# Nanobody variants against a hemerythrin-like protein

A glutamate projects from a helix of the target, a hemerythrin-like domain-containing protein from Pseudomonadota, into a site it shares with leucines and aromatic rings. The binder is a nanobody (VHH), numbered sequentially rather than by an antibody scheme.

Target sequence: MLIVDKFIAAVTPMESEKDRADARAKAFAAAEPGDWLSLVLNHHLELEDALAAIEELSTPGERRDAFKEFSIFLVGHAIAEEGVIYPALAAHSEAGHANMAYSEQAAVKIEMAVLEQLDPLSEEFEDKLEAVKGALLHHMYEEESDWFLALKKNATPADQELMTNRYAEEFDRYTGDMELTDDEDEDEEDGR

Starting nanobody: EVQLVESGGGLVQPGGSLTLSCAASGSILNFYPMAWYRQAPGKKRELVAGIPIYGRTLYMDSVKGRFTISRDNAKNSVYLQMNSLRAEDTAVYYCAAPSYRPGDPRTTAAYWGQGTLVTVSS

All structures and changes in binding here are computed, not measured. Each step mutates the parent sequence, the best nanobody so far, which stays unchanged unless a variant outranks it.

1. What does histidine in place of Tyr54 do? Prediction: the variant ranks lower. In CDR2, the tyrosine rests against target Phe73. Histidine yields no reliable pose, but its more polar ring may suit that surface less well.

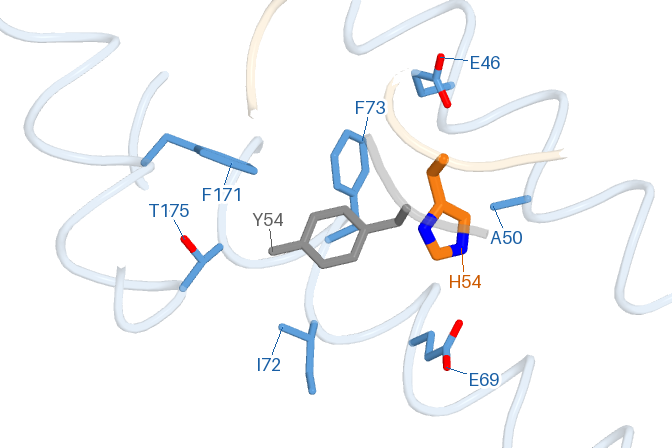
Histidine in place of Tyr54, with the old side chain gray, the new one orange and target residues, including Phe73, blue. Only one of the repeated predictions is pictured each time, with dashes for its possible hydrogen bonds; the text counts only contacts that most of the models share.

2. How does tryptophan in place of Phe31 fare? Prediction: it is strongly deleterious. This CDR1 phenylalanine nestles among target Leu39, His43, Tyr167, Ala168, Phe171 and Asp172, while its backbone hydrogen-bonds to target Asn42. The variant cannot be placed confidently; its larger ring probably overfills the pocket.

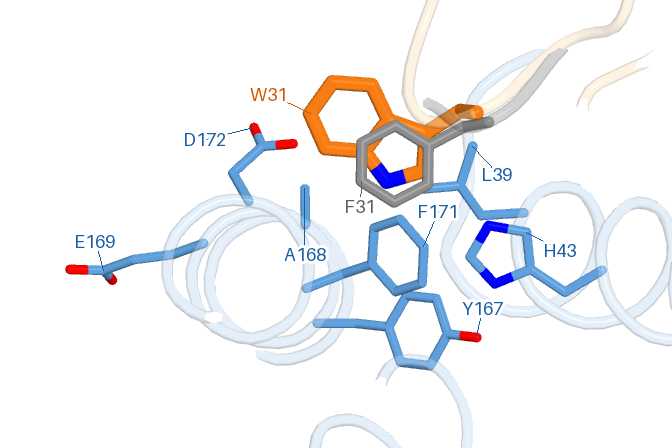
Tryptophan in place of Phe31, overlaid on the parent pose beside target Leu39, His43 and Phe171.

3. What follows from aspartate in place of Ser27 and asparagine in place of Tyr54? Prediction: the variant ranks far lower. Binder Ser27 hydrogen-bonds to target Asp172, which another carboxylate might repel, and asparagine offers target Phe73 little nonpolar surface. The pose is uncertain, and either mutation could be responsible.

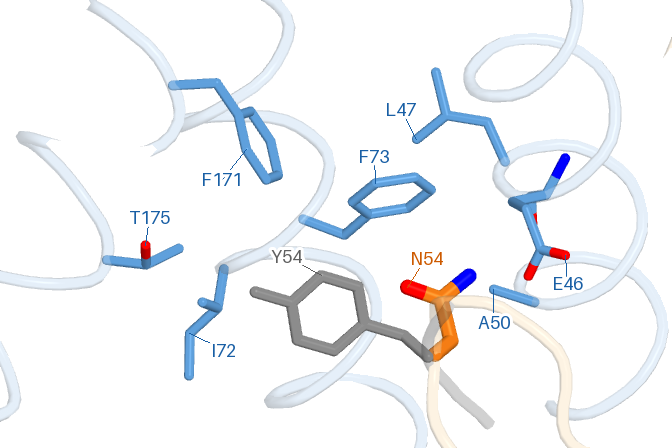
Asparagine in place of Tyr54, overlaid on the parent pose near target Glu46 and Phe73.

4. What does leucine in place of Tyr54 do? Prediction: this is a far better predicted binder and becomes the parent sequence. Leucine keeps the contact with target Phe73, adds packing against Ala50 and Glu69, and hydrogen-bonds through its backbone to Glu46. A branched aliphatic side chain seems to fit this patch better than a flat ring.

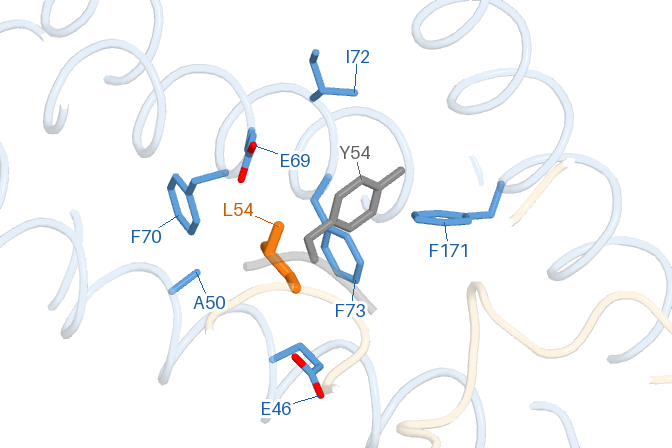
Leucine in place of Tyr54, with target Glu46, Ala50, Glu69 and Phe73.

5. Does isoleucine in place of Arg101 matter? Prediction: it is roughly neutral and is not kept. In CDR3, the arginine lies against target Phe28 and hydrogen-bonds to the backbone of Phe28 and Ala31. Isoleucine retains only the packing, and binder Tyr100 loses contact with target Asn42. Those hydrogen bonds apparently add little in this pose.

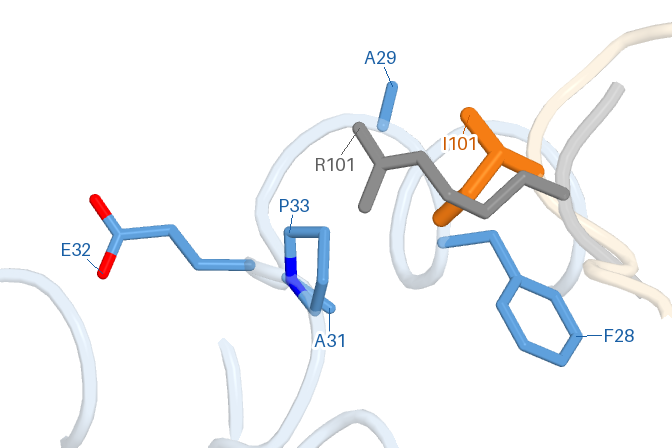
Isoleucine in place of Arg101, with target Phe28 and Ala31.

6. How does tyrosine in place of Asn30 compare? Prediction: it ranks much lower. The asparagine meets target Phe171 and hydrogen-bonds to Asp172 and, through its backbone, to His43. No dependable pose emerges with tyrosine, which may be too bulky for this arrangement.

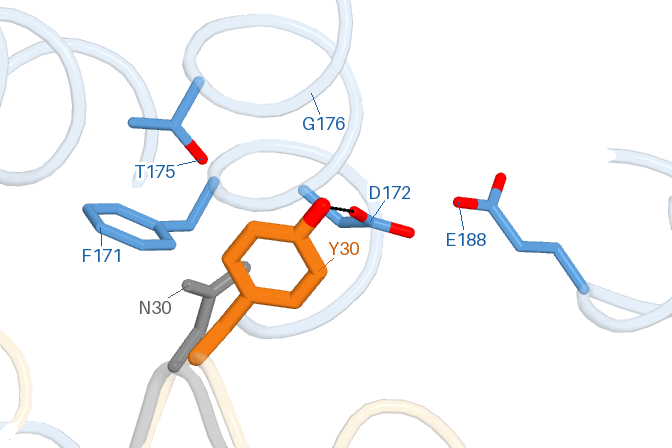
Tyrosine in place of Asn30, with target Phe171 and Asp172.

7. What happens with arginine in place of Phe31? Prediction: it is a much poorer predicted binder. Its placement is unresolved, but burying a charge in the phenylalanine's largely nonpolar pocket is probably costly, even with target Asp172 nearby.

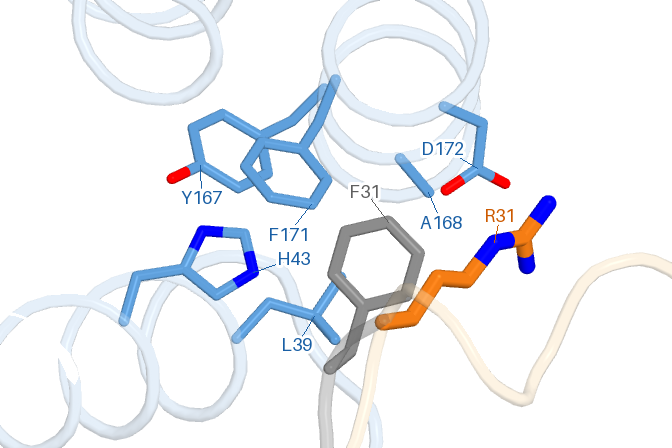
Arginine in place of Phe31, with target Leu39, Phe171 and Asp172.

8. What is the effect of leucine in place of Tyr32? Prediction: it is strongly deleterious. This CDR1 tyrosine leans on target Leu39 and hydrogen-bonds to the backbone of Gly34. Leucine gives no trustworthy pose; it is shorter and lacks a hydroxyl, suggesting that hydrophobicity alone is insufficient here.

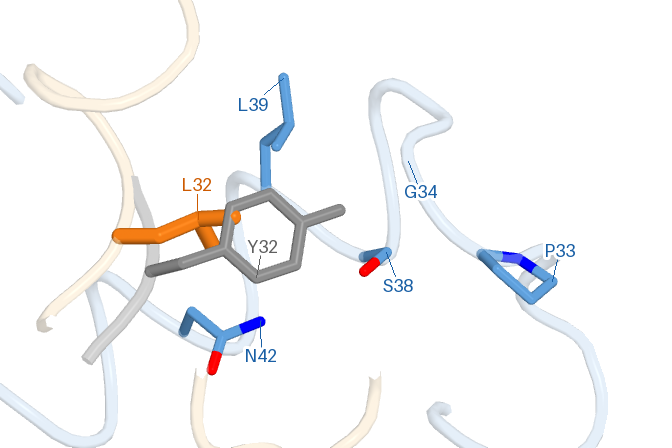
Leucine in place of Tyr32, with target Gly34 and Leu39.

9. What do arginine in place of Ser27 and leucine in place of Ser99 do together? Prediction: the variant ranks higher, and both mutations carry forward. Position 27 trades its hydrogen bond to target Asp172 for a glancing contact, while position 99, previously without a steady partner, packs against target Ser38. The pose shifts: binder Tyr32 hydrogen-bonds to target Ser38, binder Tyr100 swaps its bond to target Glu46 for a backbone bond to Asn42, and binder Arg101 leaves the target's Phe28 backbone and meets Leu45. Neither mutation can be credited alone.

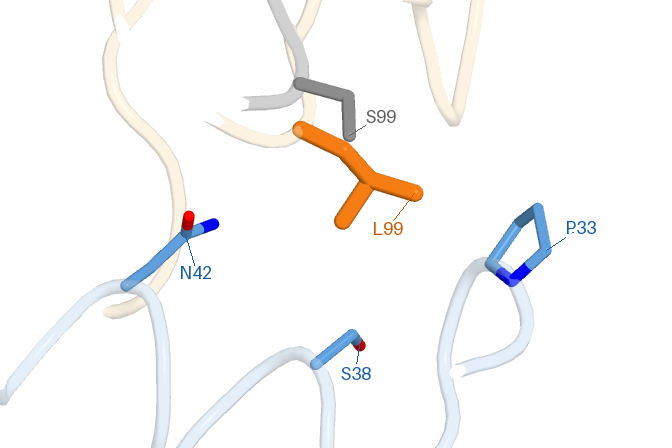
Leucine in place of Ser99, with target Pro33, Ser38 and Asn42.

10. How do lysines in place of Asn30 and Phe31 fare? Prediction: the variant ranks far lower. The original residues supply a hydrogen bond to target Asp172 and packing around Phe171. Flexible, charged side chains probably reproduce this poorly, though the pose is uncertain and their effects cannot be separated.

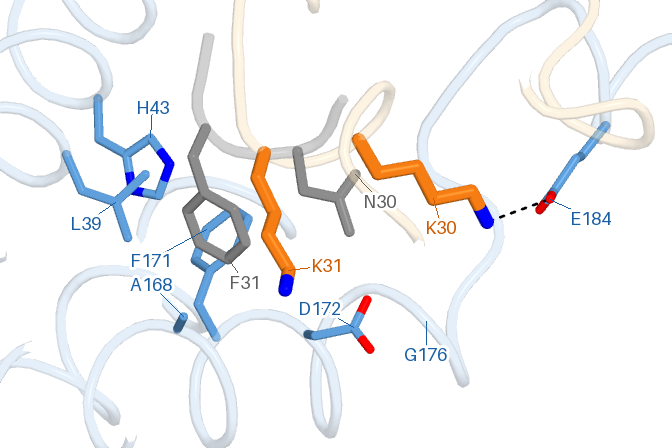
Lysines in place of Asn30 and Phe31, with target His43, Phe171 and Asp172.

11. What about serine in place of Tyr32 with arginine in place of Leu54? Prediction: computed binding is greatly reduced. Serine loses the tyrosine's contacts with target Gly34, Ser38 and Leu39 and only grazes Asn42. Arginine keeps target Glu46 and Phe73, loses Ala50 and forms a salt bridge with Glu179. CDR3 also loses contacts, and the new bridge evidently cannot offset the combined losses.

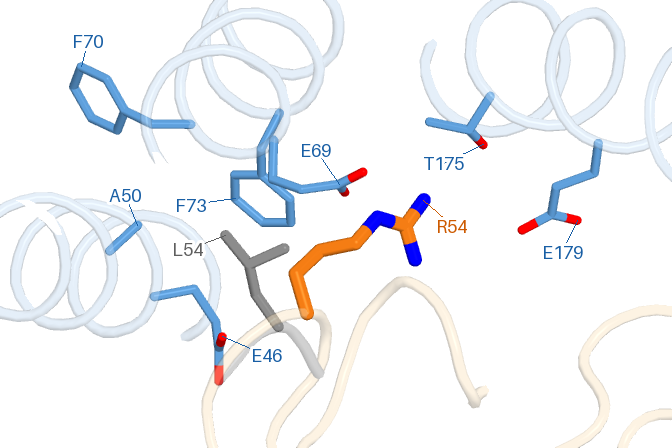
Arginine in place of Leu54, with target Glu46, Phe73 and Glu179.

12. How does leucine in place of Tyr32 behave in the current parent sequence? Prediction: it is again strongly deleterious. Leucine merely brushes target Asn42, giving up the hydrogen bonds to Gly34 and Ser38 and the packing against Leu39. The nanobody shifts, and its Leu99 and Tyr100 lose contacts, so the tyrosine may also help position CDR3.

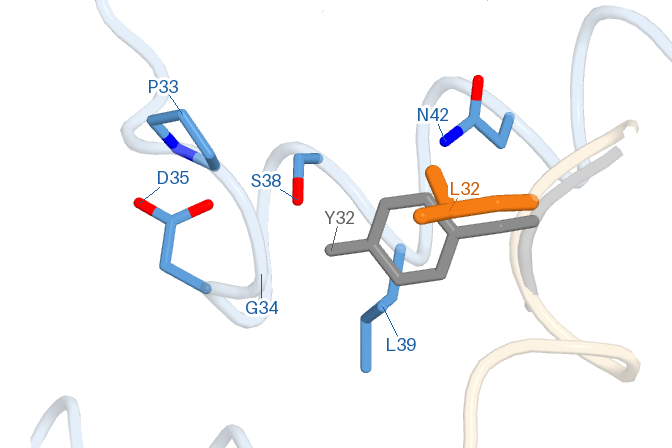
Leucine in place of Tyr32, with target Gly34, Ser38, Leu39 and Asn42.

13. What does histidine in place of Phe31 do? Prediction: it is a poorer predicted binder. Histidine stays against target Leu39, Ala168 and Phe171 and hydrogen-bonds to His43 and Asp172, but loses Tyr167; some CDR3 contacts also go. Its similar shape may explain why it costs less than tryptophan or arginine, yet polar bonds seem not to replace phenylalanine's packing.

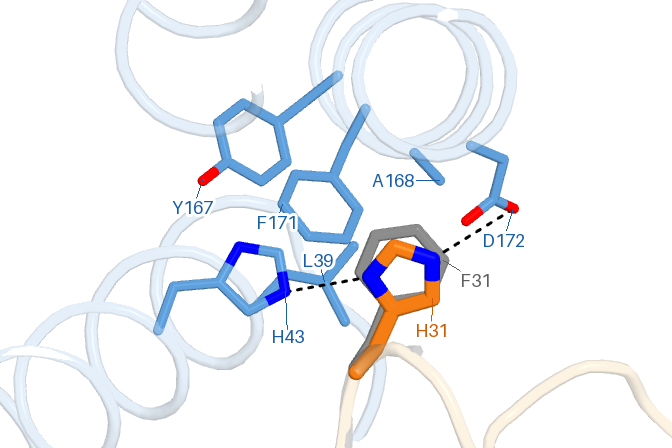
Histidine in place of Phe31, with target His43, Tyr167 and Asp172.

14. Does asparagine in place of Arg101 matter? Prediction: it ranks lower. The arginine now lies along target Leu45 and forms a salt bridge with Asp49, which the short, neutral asparagine scarcely reaches. Binder Leu99 and Tyr100 lose contacts too. Arginine's change of partners may explain why it was replaceable in step 5.

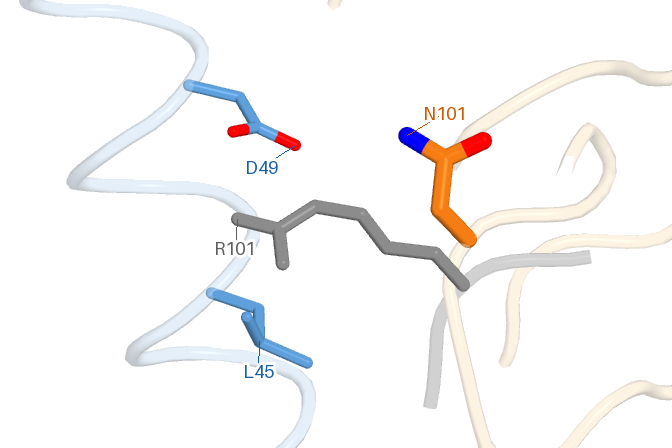
Asparagine in place of Arg101, with target Leu45 and Asp49.

15. What follows from aspartate in place of Tyr32 and phenylalanine in place of Arg101? Prediction: modelled binding is greatly reduced. There is no reliable pose, but the pair removes both the ring against target Leu39 and the charge paired with target Asp49. Steps 8 and 12 suggest that losing the tyrosine could be enough.

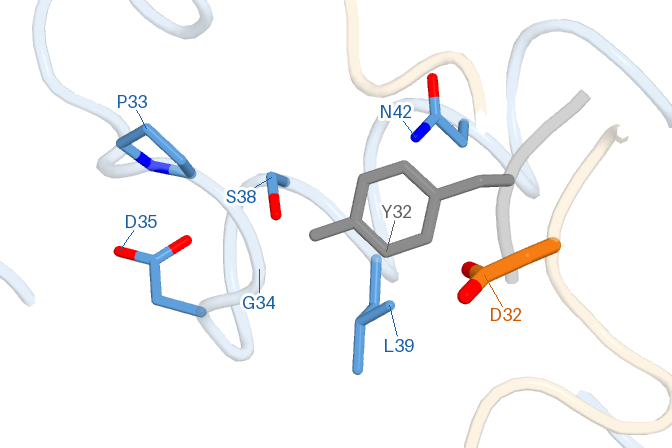
Aspartate in place of Tyr32, with target Gly34, Asp35 and Leu39.

16. How does serine in place of Pro52 compare? Prediction: it is beneficial and joins the parent sequence. The CDR2 proline hardly meets target Glu46, whereas serine hydrogen-bonds to it. Binder Arg56 gains a salt bridge to that glutamate and contact with target Asp49, and binder Ile53 reaches target Asn42. A small hydroxyl donor suits a carboxylate, and removing proline may also let the loop settle.

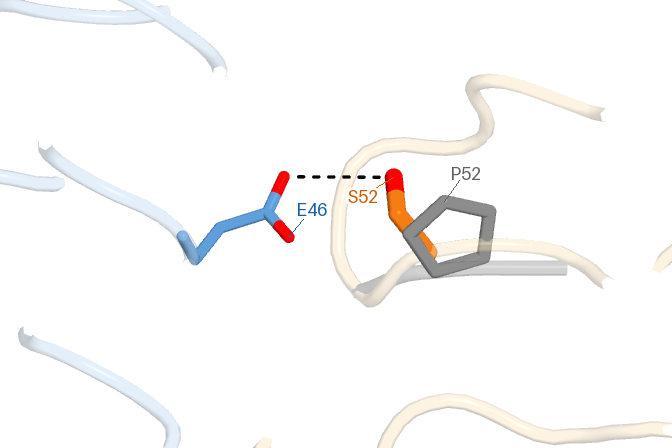
Serine in place of Pro52, with target Glu46.

17. What is the effect of leucine in place of Pro98? Prediction: computed binding is improved, and the mutation is kept. A marginal contact with target Asn42 becomes a hydrogen bond from the CDR3 backbone, although binder Tyr32 and Tyr111 lose bonds to target Ser38 and Gly34, respectively. The gain may come from freeing the backbone, since proline restricts it and lacks an amide hydrogen.

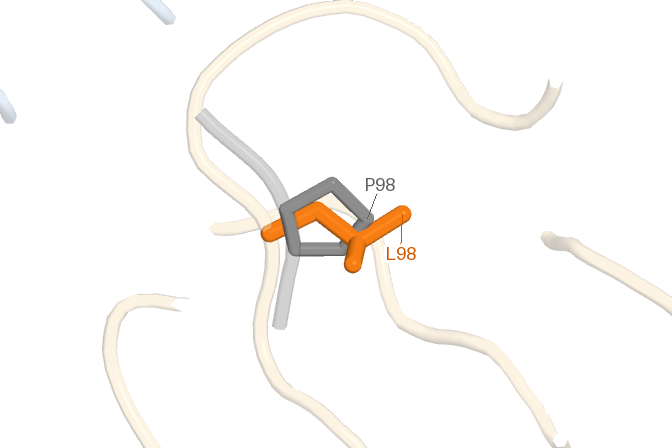
Leucine in place of Pro98, with no target residue near enough to draw.

18. What do aspartate in place of Leu99 and glycine in place of Tyr100 do together? Prediction: modelled binding is essentially unchanged, so the parent sequence stays. Position 99 exchanges target Pro33 for contact with Phe28 and a hydrogen bond to Asn42. Glycine keeps the backbone bond to target Asn42 but loses the ring's packing against Arg24, Phe28 and Leu45, while binder Arg101 picks up target Leu45. Gains and losses may cancel.

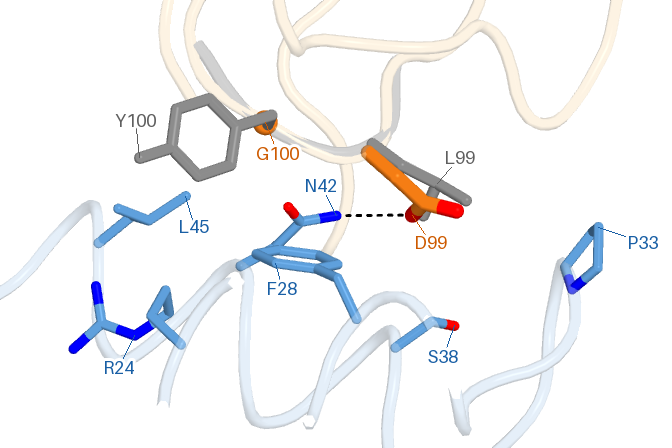
Aspartate in place of Leu99 and glycine in place of Tyr100, with target Phe28, Asn42 and Leu45.

The best design comes from step 17 and is a far better predicted binder than the start. It carries the new residues Arg27, Ser52, Leu54, Leu98 and Leu99, and its interface is modelled with confidence.

Final nanobody: EVQLVESGGGLVQPGGSLTLSCAASGRILNFYPMAWYRQAPGKKRELVAGISILGRTLYMDSVKGRFTISRDNAKNSVYLQMNSLRAEDTAVYYCAALLYRPGDPRTTAAYWGQGTLVTVSS

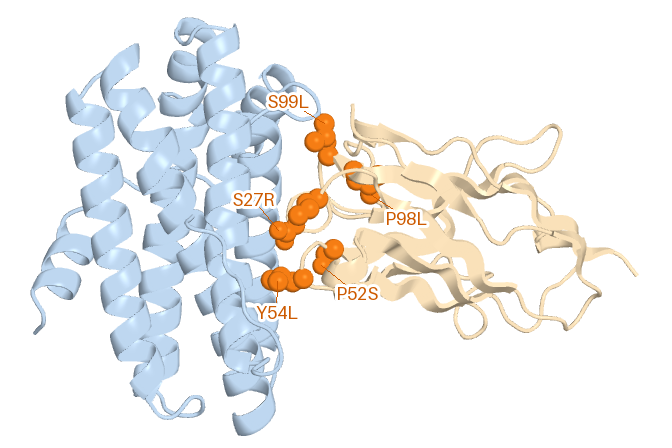
The final complex, with the target pale blue, the binder pale orange and side chains that differ from the start as orange spheres.

The predictions favor a CDR1 with compact, polar Asn30 beside target Asp172, Phe31 in the pocket between target Leu39 and Phe171, and Tyr32 reaching the target's Gly34 backbone. In CDR2 they favor a small hydrogen-bond donor at 52 and aliphatic residues at 53 and 54, which cover target Phe73 while their backbones engage Glu46.

In CDR3 they favor backbone bonds from positions 98 and 100 to target Asn42 and, in the final pose, arginine at 101 near target Glu48 and Asp49. The side chains at 99 and 100 appear more negotiable. The choices to avoid, by these predictions, are a bulky ring at binder position 30, a larger, polar or charged residue at 31, a shorter side chain at 32 and a polar ring at 54.